User: The target is an ACB domain-containing protein: MVSAEFTAKADAVQNLTTKPSDDELLKLYGLYKQATVGDVNTDRPSAFDFKGKYKWDAWKALEGKSQEDAEAEYIEFASSLIEKYN

The starting design is a 91-residue minibinder: NNAMDFERLRQEILRGMVVLRGGMEYLARLIVEKGSPKFVQMYLDLLREAYEELKRMVAEAKTVEEMEEAYRNYQTMREVLRDAVEKVKAQ

Modelled complex:
Amino acid sequence: MVSAEFTAKADAVQNLTTKPSDDELLKLYGLYKQATVGDVNTDRPSAFDFKGKYKWDAWKALEGKSQEDAEAEYIEFASSLIEKYN
Amino acid sequence: NNAMDFERLRQEILRGMVVLRGGMEYLARLIVEKGSPKFVQMYLDLLREAYEELKRMVAEAKTVEEMEEAYRNYQTMREVLRDAVEKVKAQ
């Protein structure tokens, strides 16, 4: 179960007035899924669901990282984005 | 009729796939020449995978409906490729 700090950072990132880059958003997505779910537990999306595959692959790349480590990395990265885009 | 529609779609996709392959090669060269965000390289890799799957779909399709599905997927690939090229050119 993720911490209150994790949830607060996720909420803060969603409310940024300046949109982070696609690469930054993808990293947030992967870490978010690894922290909240753990390793990928769904099949890779169809070959033609490009956005779905793109996101799934970012999550899959974190396979093996503990939920605790993913949470800590998420908080750190999200915090850096909040500073960058505030 | 269905047989004519099937073959007409099949030929249109096959012709379009030649253009798609050339476009993916062009995108690869643009990425090297101009650099690009990491997600553009990821889209090129996904387009290459999708190209192989589209080949299988066209080869295995037995009904007009299956070929129509392949055609829609081909159209999606065209759009994704176009958007990726524009992103590289815009930087």
């Amino acid at each position: 179960m993720v911490s209150a700090e994790f949830t607060a950072k996720a909420d803060a990132v969603q409310n940024l007035t300046t949109k982070p880059s696609d690469d930054e958003l993808l990293k947030l997505y992967g870490l978010y899924k690894q922290a909240t779910v753990g390793d990928v537990n769904t099949d890779r999306p169809s070959a033609f669901d490009f956005k779905g595959k793109y996101k799934w692959d970012a999550w899959k790349a974190l396979e093996g990282k503990s939920q605790e480590d993913a949470e800590a990395e998420y908080i750190e990265f999200a915090s850096s984005l909040i500073e960058k885009y505030n | 009729n269905n047989a004519m529609d099937f073959e007409r779609l099949r030929q249109e996709i096959l012709r379009g796939m030649v253009v798609l392959r050339g476009g993916m090669e062009y995108l690869a060269r643009l990425i090297v020449e101009k650099g690009s965000p990491k997600f553009v390289q990821m889209y090129l890799d996904l387009l290459r995978e999708a190209y192989e799957e589209l080949k299988r779909m066209v080869a295995e399709a037995k009904t007009v409906e299956e070929m129509e599905e392949a055609y829609r997927n081909y159209q999606t690939m065209r759009e994704v490729l176009r958007d990726a090229v524009e992103k590289v050119k815009a930087q």

Where do they meet?

Advisor: Binder helices 2 and 3 face a site made of target D22, D23, L26, F50, K53 and Y54, in helices, and R44, A47 and F48, in loops. Every structure and binding outcome here is a computer prediction, with nothing measured. Each round mutates the best design so far, called the template.

User: Binder A50, on helix 2, rests against target F48 and F50. Is A50I likely to strengthen binding?

Advisor: No, it probably weakens it greatly. No reliable pose emerges, so new contacts are unknown. A branched side chain may be too bulky beside the two rings.

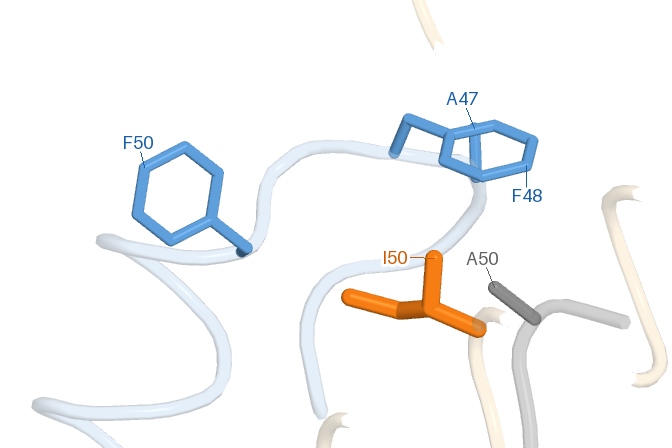
A50I is shown near target A47, F48 and F50, with the old side chain gray, the new one orange and target residues blue. In every panel, a dashed line is a polar contact in that particular model; a bond that most other predictions lack is treated as absent in the text.

User: Binder F39, on helix 2, touches target D22 and Y54 and has a backbone hydrogen bond to D23. After F39V, how well does this binder bind?

Advisor: Probably better than before, so F39V enters the template. Valine keeps the hydrogen bond and meets target D22, D23 and L26, leaving Y54. The smaller side chain may settle more easily against this patch.

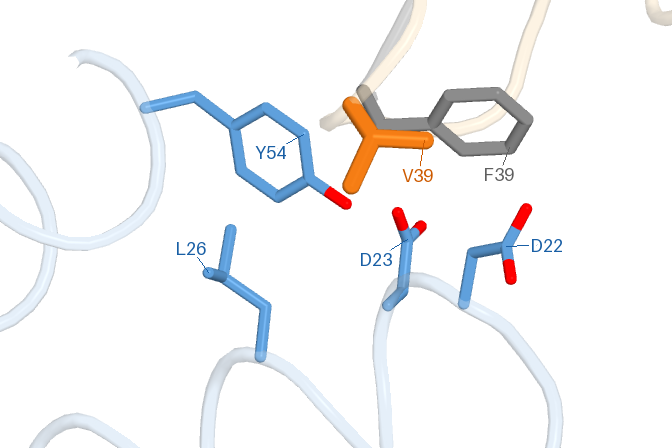
F39V is shown with target D22, D23, L26 and Y54.

User: Binder M42 contacts target L26 and Y54, binder L47 meets target F50, and binder L54 and N73 meet target F48. Does M42E/L47K/L54R/N73W cost us anything in binding?

Advisor: Yes, a large loss is predicted, with no dependable pose. Three hydrophobic contacts become charged, which plausibly suits this aromatic surface poorly, though the tryptophan could also contribute.

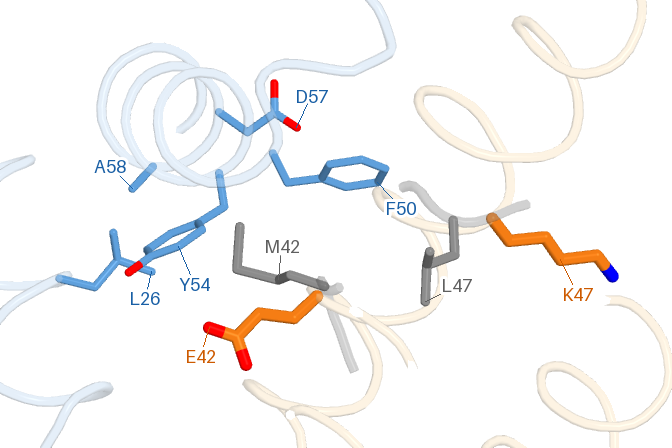
M42E/L47K is laid onto the template's pose near target L26, F50 and Y54.

User: Binder E49 forms salt bridges with target R44 and K53, while V80, on binder helix 3, touches target F50. What is the impact of E49W/V80W?

Advisor: Predicted binding strength decreases sharply, and the binder's placement becomes uncertain. Tryptophan cannot replace the charge pairing, and either large ring may crowd the interface.

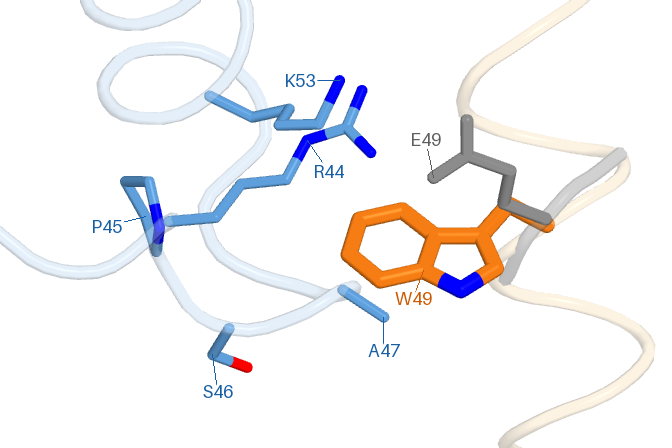
E49W is shown with target R44, A47 and K53.

User: On binder helix 2, Y43 and L46 both lie against target F50 and Y54, and L46 also reaches target K53. Is Y43Q/L46S likely to strengthen binding?

Advisor: Yes, likely, and both mutations join the template. Q43 retains target Y54, while S46 touches target F50 and gains a backbone hydrogen bond to K53. Less bulk may let the helix approach more closely, although neither mutation is tested alone.

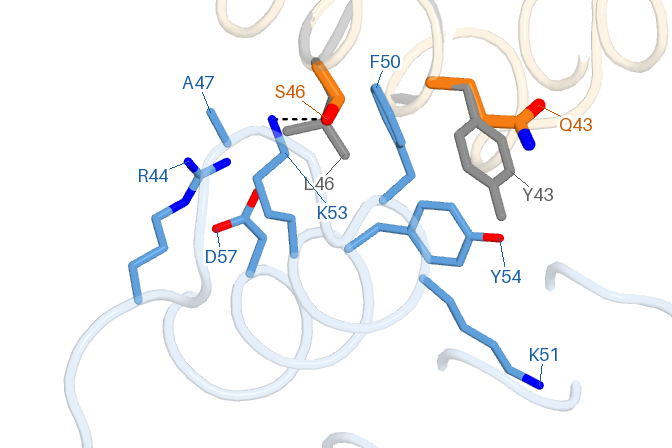
Y43Q/L46S is shown with target F50, K53 and Y54.

User: Binder V39 touches target D22, D23 and L26, and binder M42 touches target L26 and Y54. Binder S46 meets target F50 and K53, and binder M57 meets target F48. How well does it bind after V39F/M42I/S46A/M57Q?

Advisor: Probably better than before, and all four are carried forward. F39 contacts target D22, L26 and Y54, keeping its bond to D23. I42 touches only target Y54, while A46 and Q57 keep their predecessors' partners. Binder E49 gains target A47, and binder Q43 loses target Y54. Alanine's preference for helices may help, but the credit cannot be divided, so this does not show that phenylalanine now beats valine.

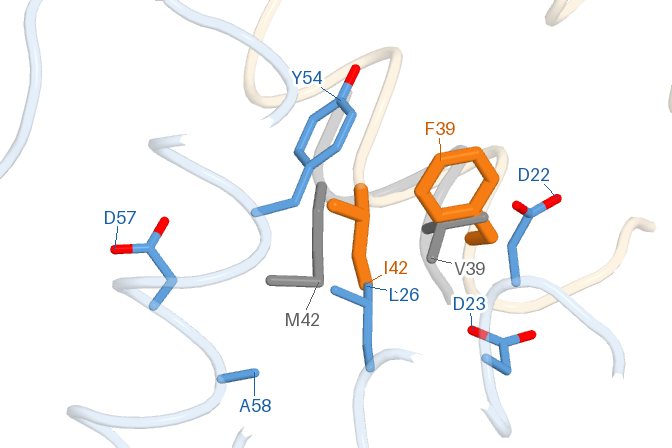
V39F/M42I is shown with target D22, D23, L26 and Y54.

User: Binder E49 pairs with target R44 and K53, and binder K87 with target D22. Binder L54 and V80 touch target F48 and F50, respectively. Does E49Q/L54W/V80Y/K87N cost any binding?

Advisor: Yes, much of the predicted binding is lost. Q49 and N87 only graze their former partners. W54 stays on target F48 and Y80 reaches target F50 and Y54, but binder A46 loses its hydrogen bond, and I42 and Q57 lose their contacts. Missing salt bridges and added bulk could both be responsible.

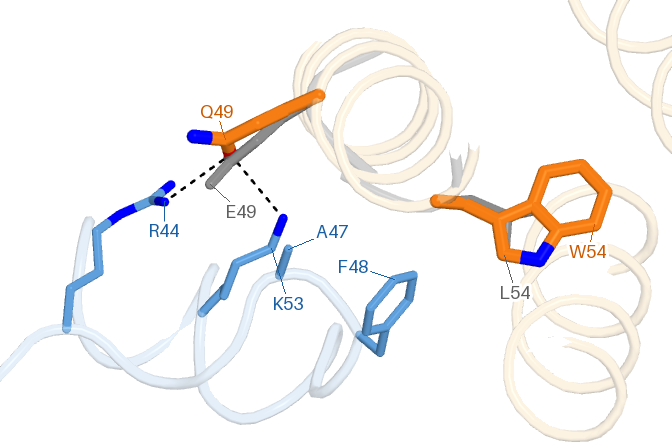
E49Q/L54W is shown with target R44, A47, F48 and K53.

User: Binder K38 and A46 have backbone hydrogen bonds to target D23 and K53, respectively. Binder E53 touches target A47 and F48, and binder N73 also touches F48. What does K38Y/A46E/E53I/N73E do to binding?

Advisor: Computed binding strength falls steeply. Y38 scarcely reaches target D23, while I53 and E73 remain on target F48. E46 forms salt bridges with target R44 and K53 but lies near target D57, and binder E49 loses its bridge to K53. The new charge may compete with an existing pair while adding repulsion.

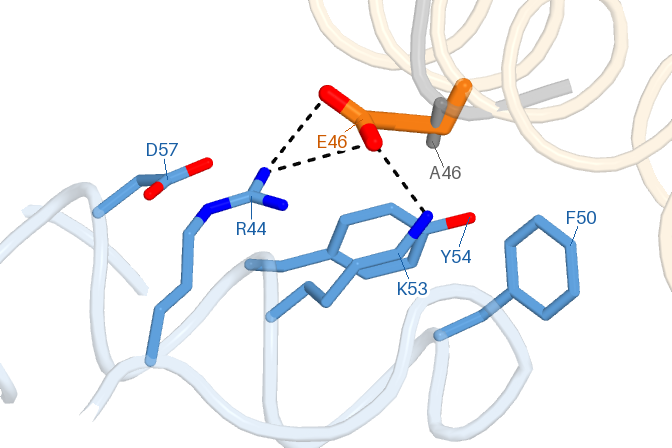
A46E is shown with target R44, F50, K53, Y54 and D57.

User: Binder A46 sits against target F50, and binder A50 against target F48 and F50. Is A46M/A50L likely to strengthen binding?

Advisor: No, it probably weakens it severely. M46 touches target F50, K53 and Y54 without the backbone hydrogen bond, and L50 adds target A47. Binder E49 slips off target A47, and binder Q57 off target F48. The larger side chains reach more residues but may prop the helix away.

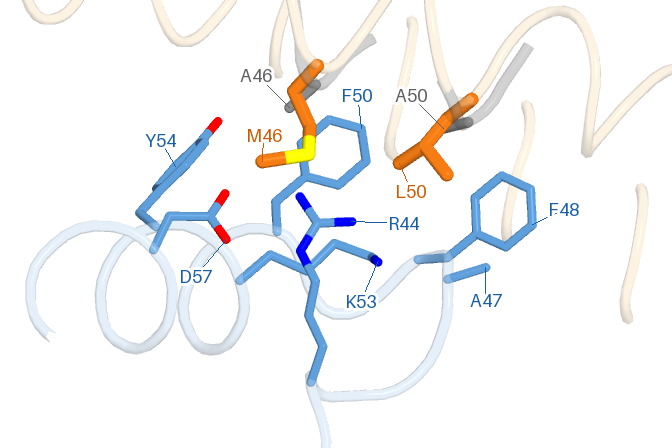
A46M/A50L is shown with target A47, F48, F50, K53 and Y54.

User: Binder Q57, on helix 2, touches target F48. After Q57E, how well does it bind?

Advisor: Probably about as well as before, so the template keeps Q57. Glutamate still touches target F48, suggesting that a similar shape serves here with or without charge.

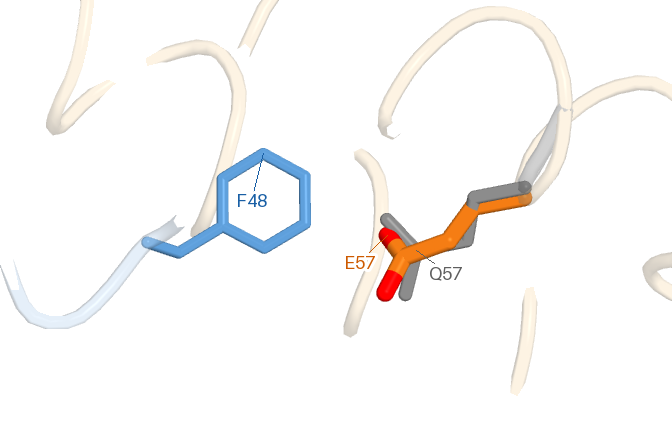
Q57E is shown beside target F48.

User: On binder helix 3, T76 contacts target F50, and M77 spans target F48 and F50. Does T76V/M77F cost us anything?

Advisor: Yes, a heavy loss of binding is expected. V76 holds its contact, but F77 leaves target F48 and only brushes F50. A rigid ring may fail to fit where flexible methionine does, though T76V could share the blame.

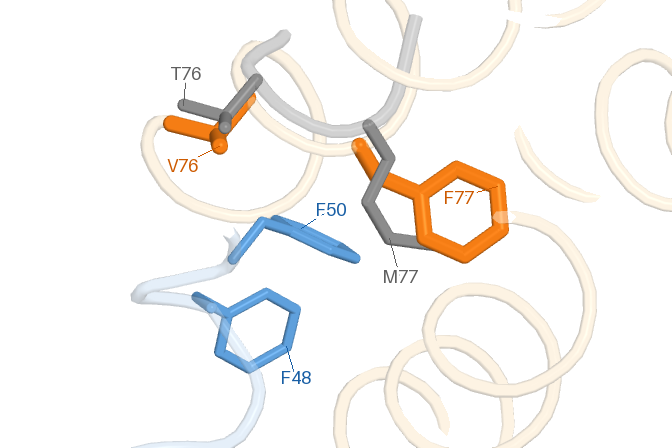
T76V/M77F is shown with target F48 and F50.

User: Binder E49 bridges to target R44 and K53, while binder A50, T76 and V80 surround target F50. Identify the impact of E49Y/A50W/T76V/V80W.

Advisor: Modelled binding strength drops greatly, leaving no trustworthy pose. The likely causes are removal of the negative charge and large rings where short side chains had fitted.

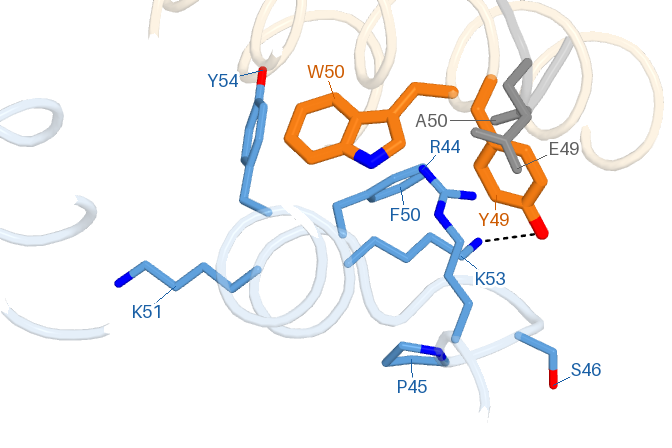
E49Y/A50W is shown with target R44, F50, K53 and Y54.

User: Binder V80 lies against target F50. Is V80L alone likely to strengthen binding?

Advisor: No, it probably weakens it. Leucine still touches target F50, while binder A46 gains target Y54 and binder E49 loses target A47. The longer side chain may nudge the binder into a poorer fit.

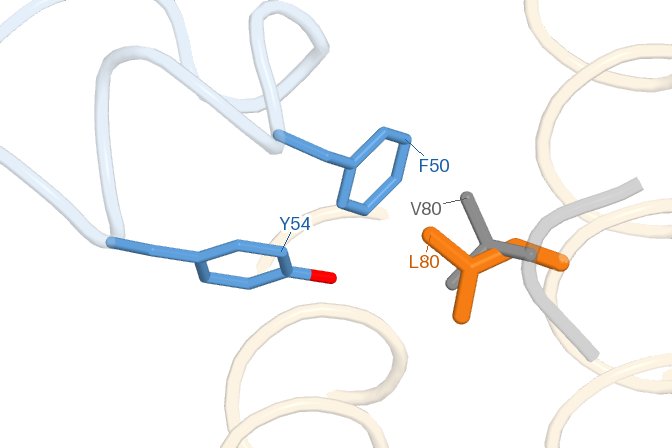
V80L is shown with target F50 and Y54.

User: Binder N73, on helix 3, meets target F48. How well does the binder hold after N73T?

Advisor: Probably far less well than before. T73 still touches target F48, but binder L54 and M77 both lose it. Asparagine may help seat that ring among its neighbors in a way that branched threonine cannot.

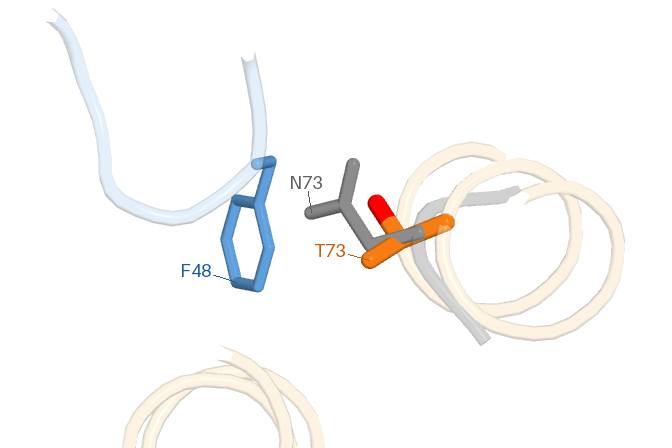
N73T is shown beside target F48.

User: Binder F39 contacts target D22, D23, L26 and Y54, binder E49 pairs with target R44 and K53, and binder L54 and N73 touch target F48. Does F39K/E49Y/L54R/N73F cost any binding?

Advisor: Yes, the predicted loss is large, and no convincing complex forms. Two hydrophobic side chains become positive and the acidic partner of target R44 and K53 disappears, which may undermine both packing and charge pairing.

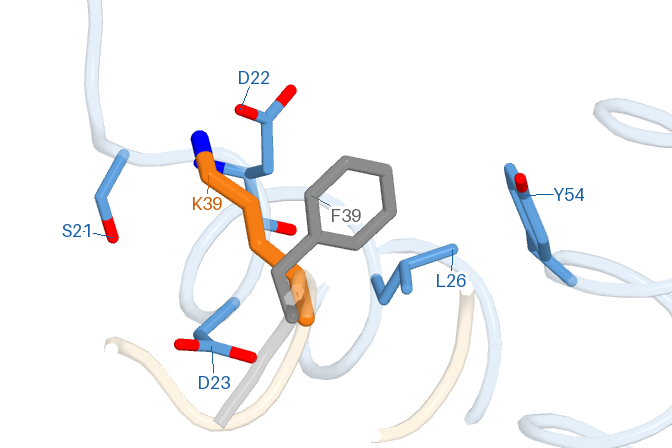
F39K is laid onto the template's pose near target D22, D23, L26 and Y54.

User: Binder A46 and V80 touch target F50, while binder Q57 and N73 touch target F48. What is the effect of A46I/Q57A/N73E/V80E?

Advisor: Expected binding strength decreases greatly. I46 contacts target F50, K53 and Y54 but lacks the backbone hydrogen bond, and A57 has no lasting contact. E73 stays on target F48, and E80 touches target F50 and hydrogen-bonds to Y54. Bulk at 46 and charges beside the rings may outweigh that new bond.

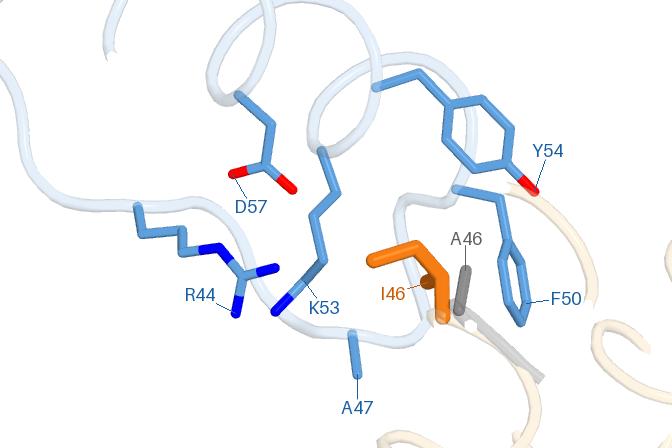
A46I is shown with target F50, K53 and Y54.

User: Binder P37, in a loop, grazes target D23. Binder L47 touches target F50, and binder E49 pairs with target R44 and K53. Binder N73 meets target F48. Is P37A/L47R/E49D/N73Y likely to strengthen binding?

Advisor: No, it probably weakens it drastically, and the pose is too uncertain to show why. Aspartate keeps the charge but may lack the reach, while arginine and tyrosine may disturb packing around the target's rings.

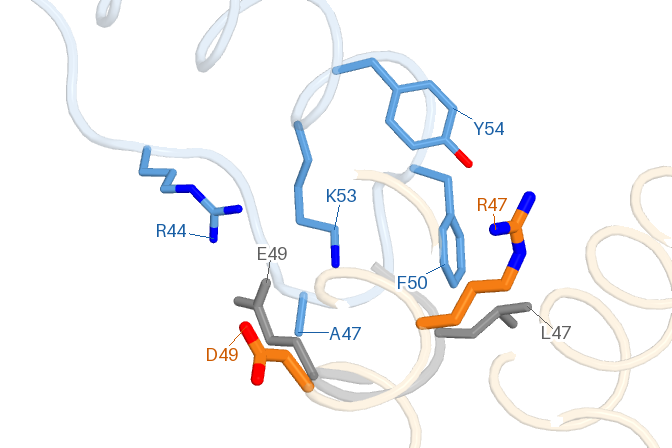
L47R/E49D is laid onto the template's pose near target R44, F50 and K53.

User: Which design comes out best?

Advisor: The template from round six leads the series: NNAMDFERLRQEILRGMVVLRGGMEYLARLIVEKGSPKFVQIQLDALREAYEELKRQVAEAKTVEEMEEAYRNYQTMREVLRDAVEKVKAQ

It differs from the start by M42I/Y43Q/L46A/M57Q and is predicted to bind far better, with a confidently modelled interface.

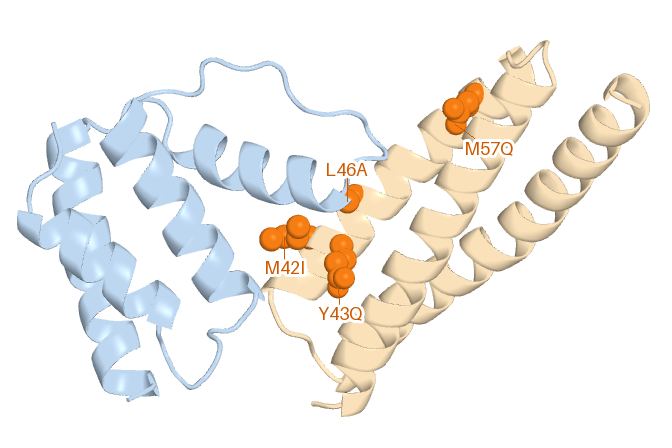
The whole final complex is shown with the target pale blue, the binder pale orange and side chains that differ from the start as orange spheres.

User: What does this target want from a binder?

Advisor: The predictions favor a close fit around target F48 and F50. Binder E53, L54, Q57 and N73 line F48, binder A46, L47, T76 and V80 line F50, and binder A50 and M77 touch both. Single mutations support alanine over isoleucine at 50, asparagine over threonine at 73 and valine over leucine at 80, while 57 accepts glutamine or glutamate. Combined mutations suggest a small residue at 46, leucines at 47 and 54, and flexible methionine at 77.

Around that core, the favored design pairs binder E49 with target R44 and K53, and binder K87 with target D22. Binder 38 and 39 make backbone hydrogen bonds to target D23, and hydrophobic residues at binder 39 and 42 cover the patch around target L26 and Y54. The predictions argue against bulk at binder 46, 50 or 80 and, less directly, against charging the hydrophobic contacts or giving up the salt bridges.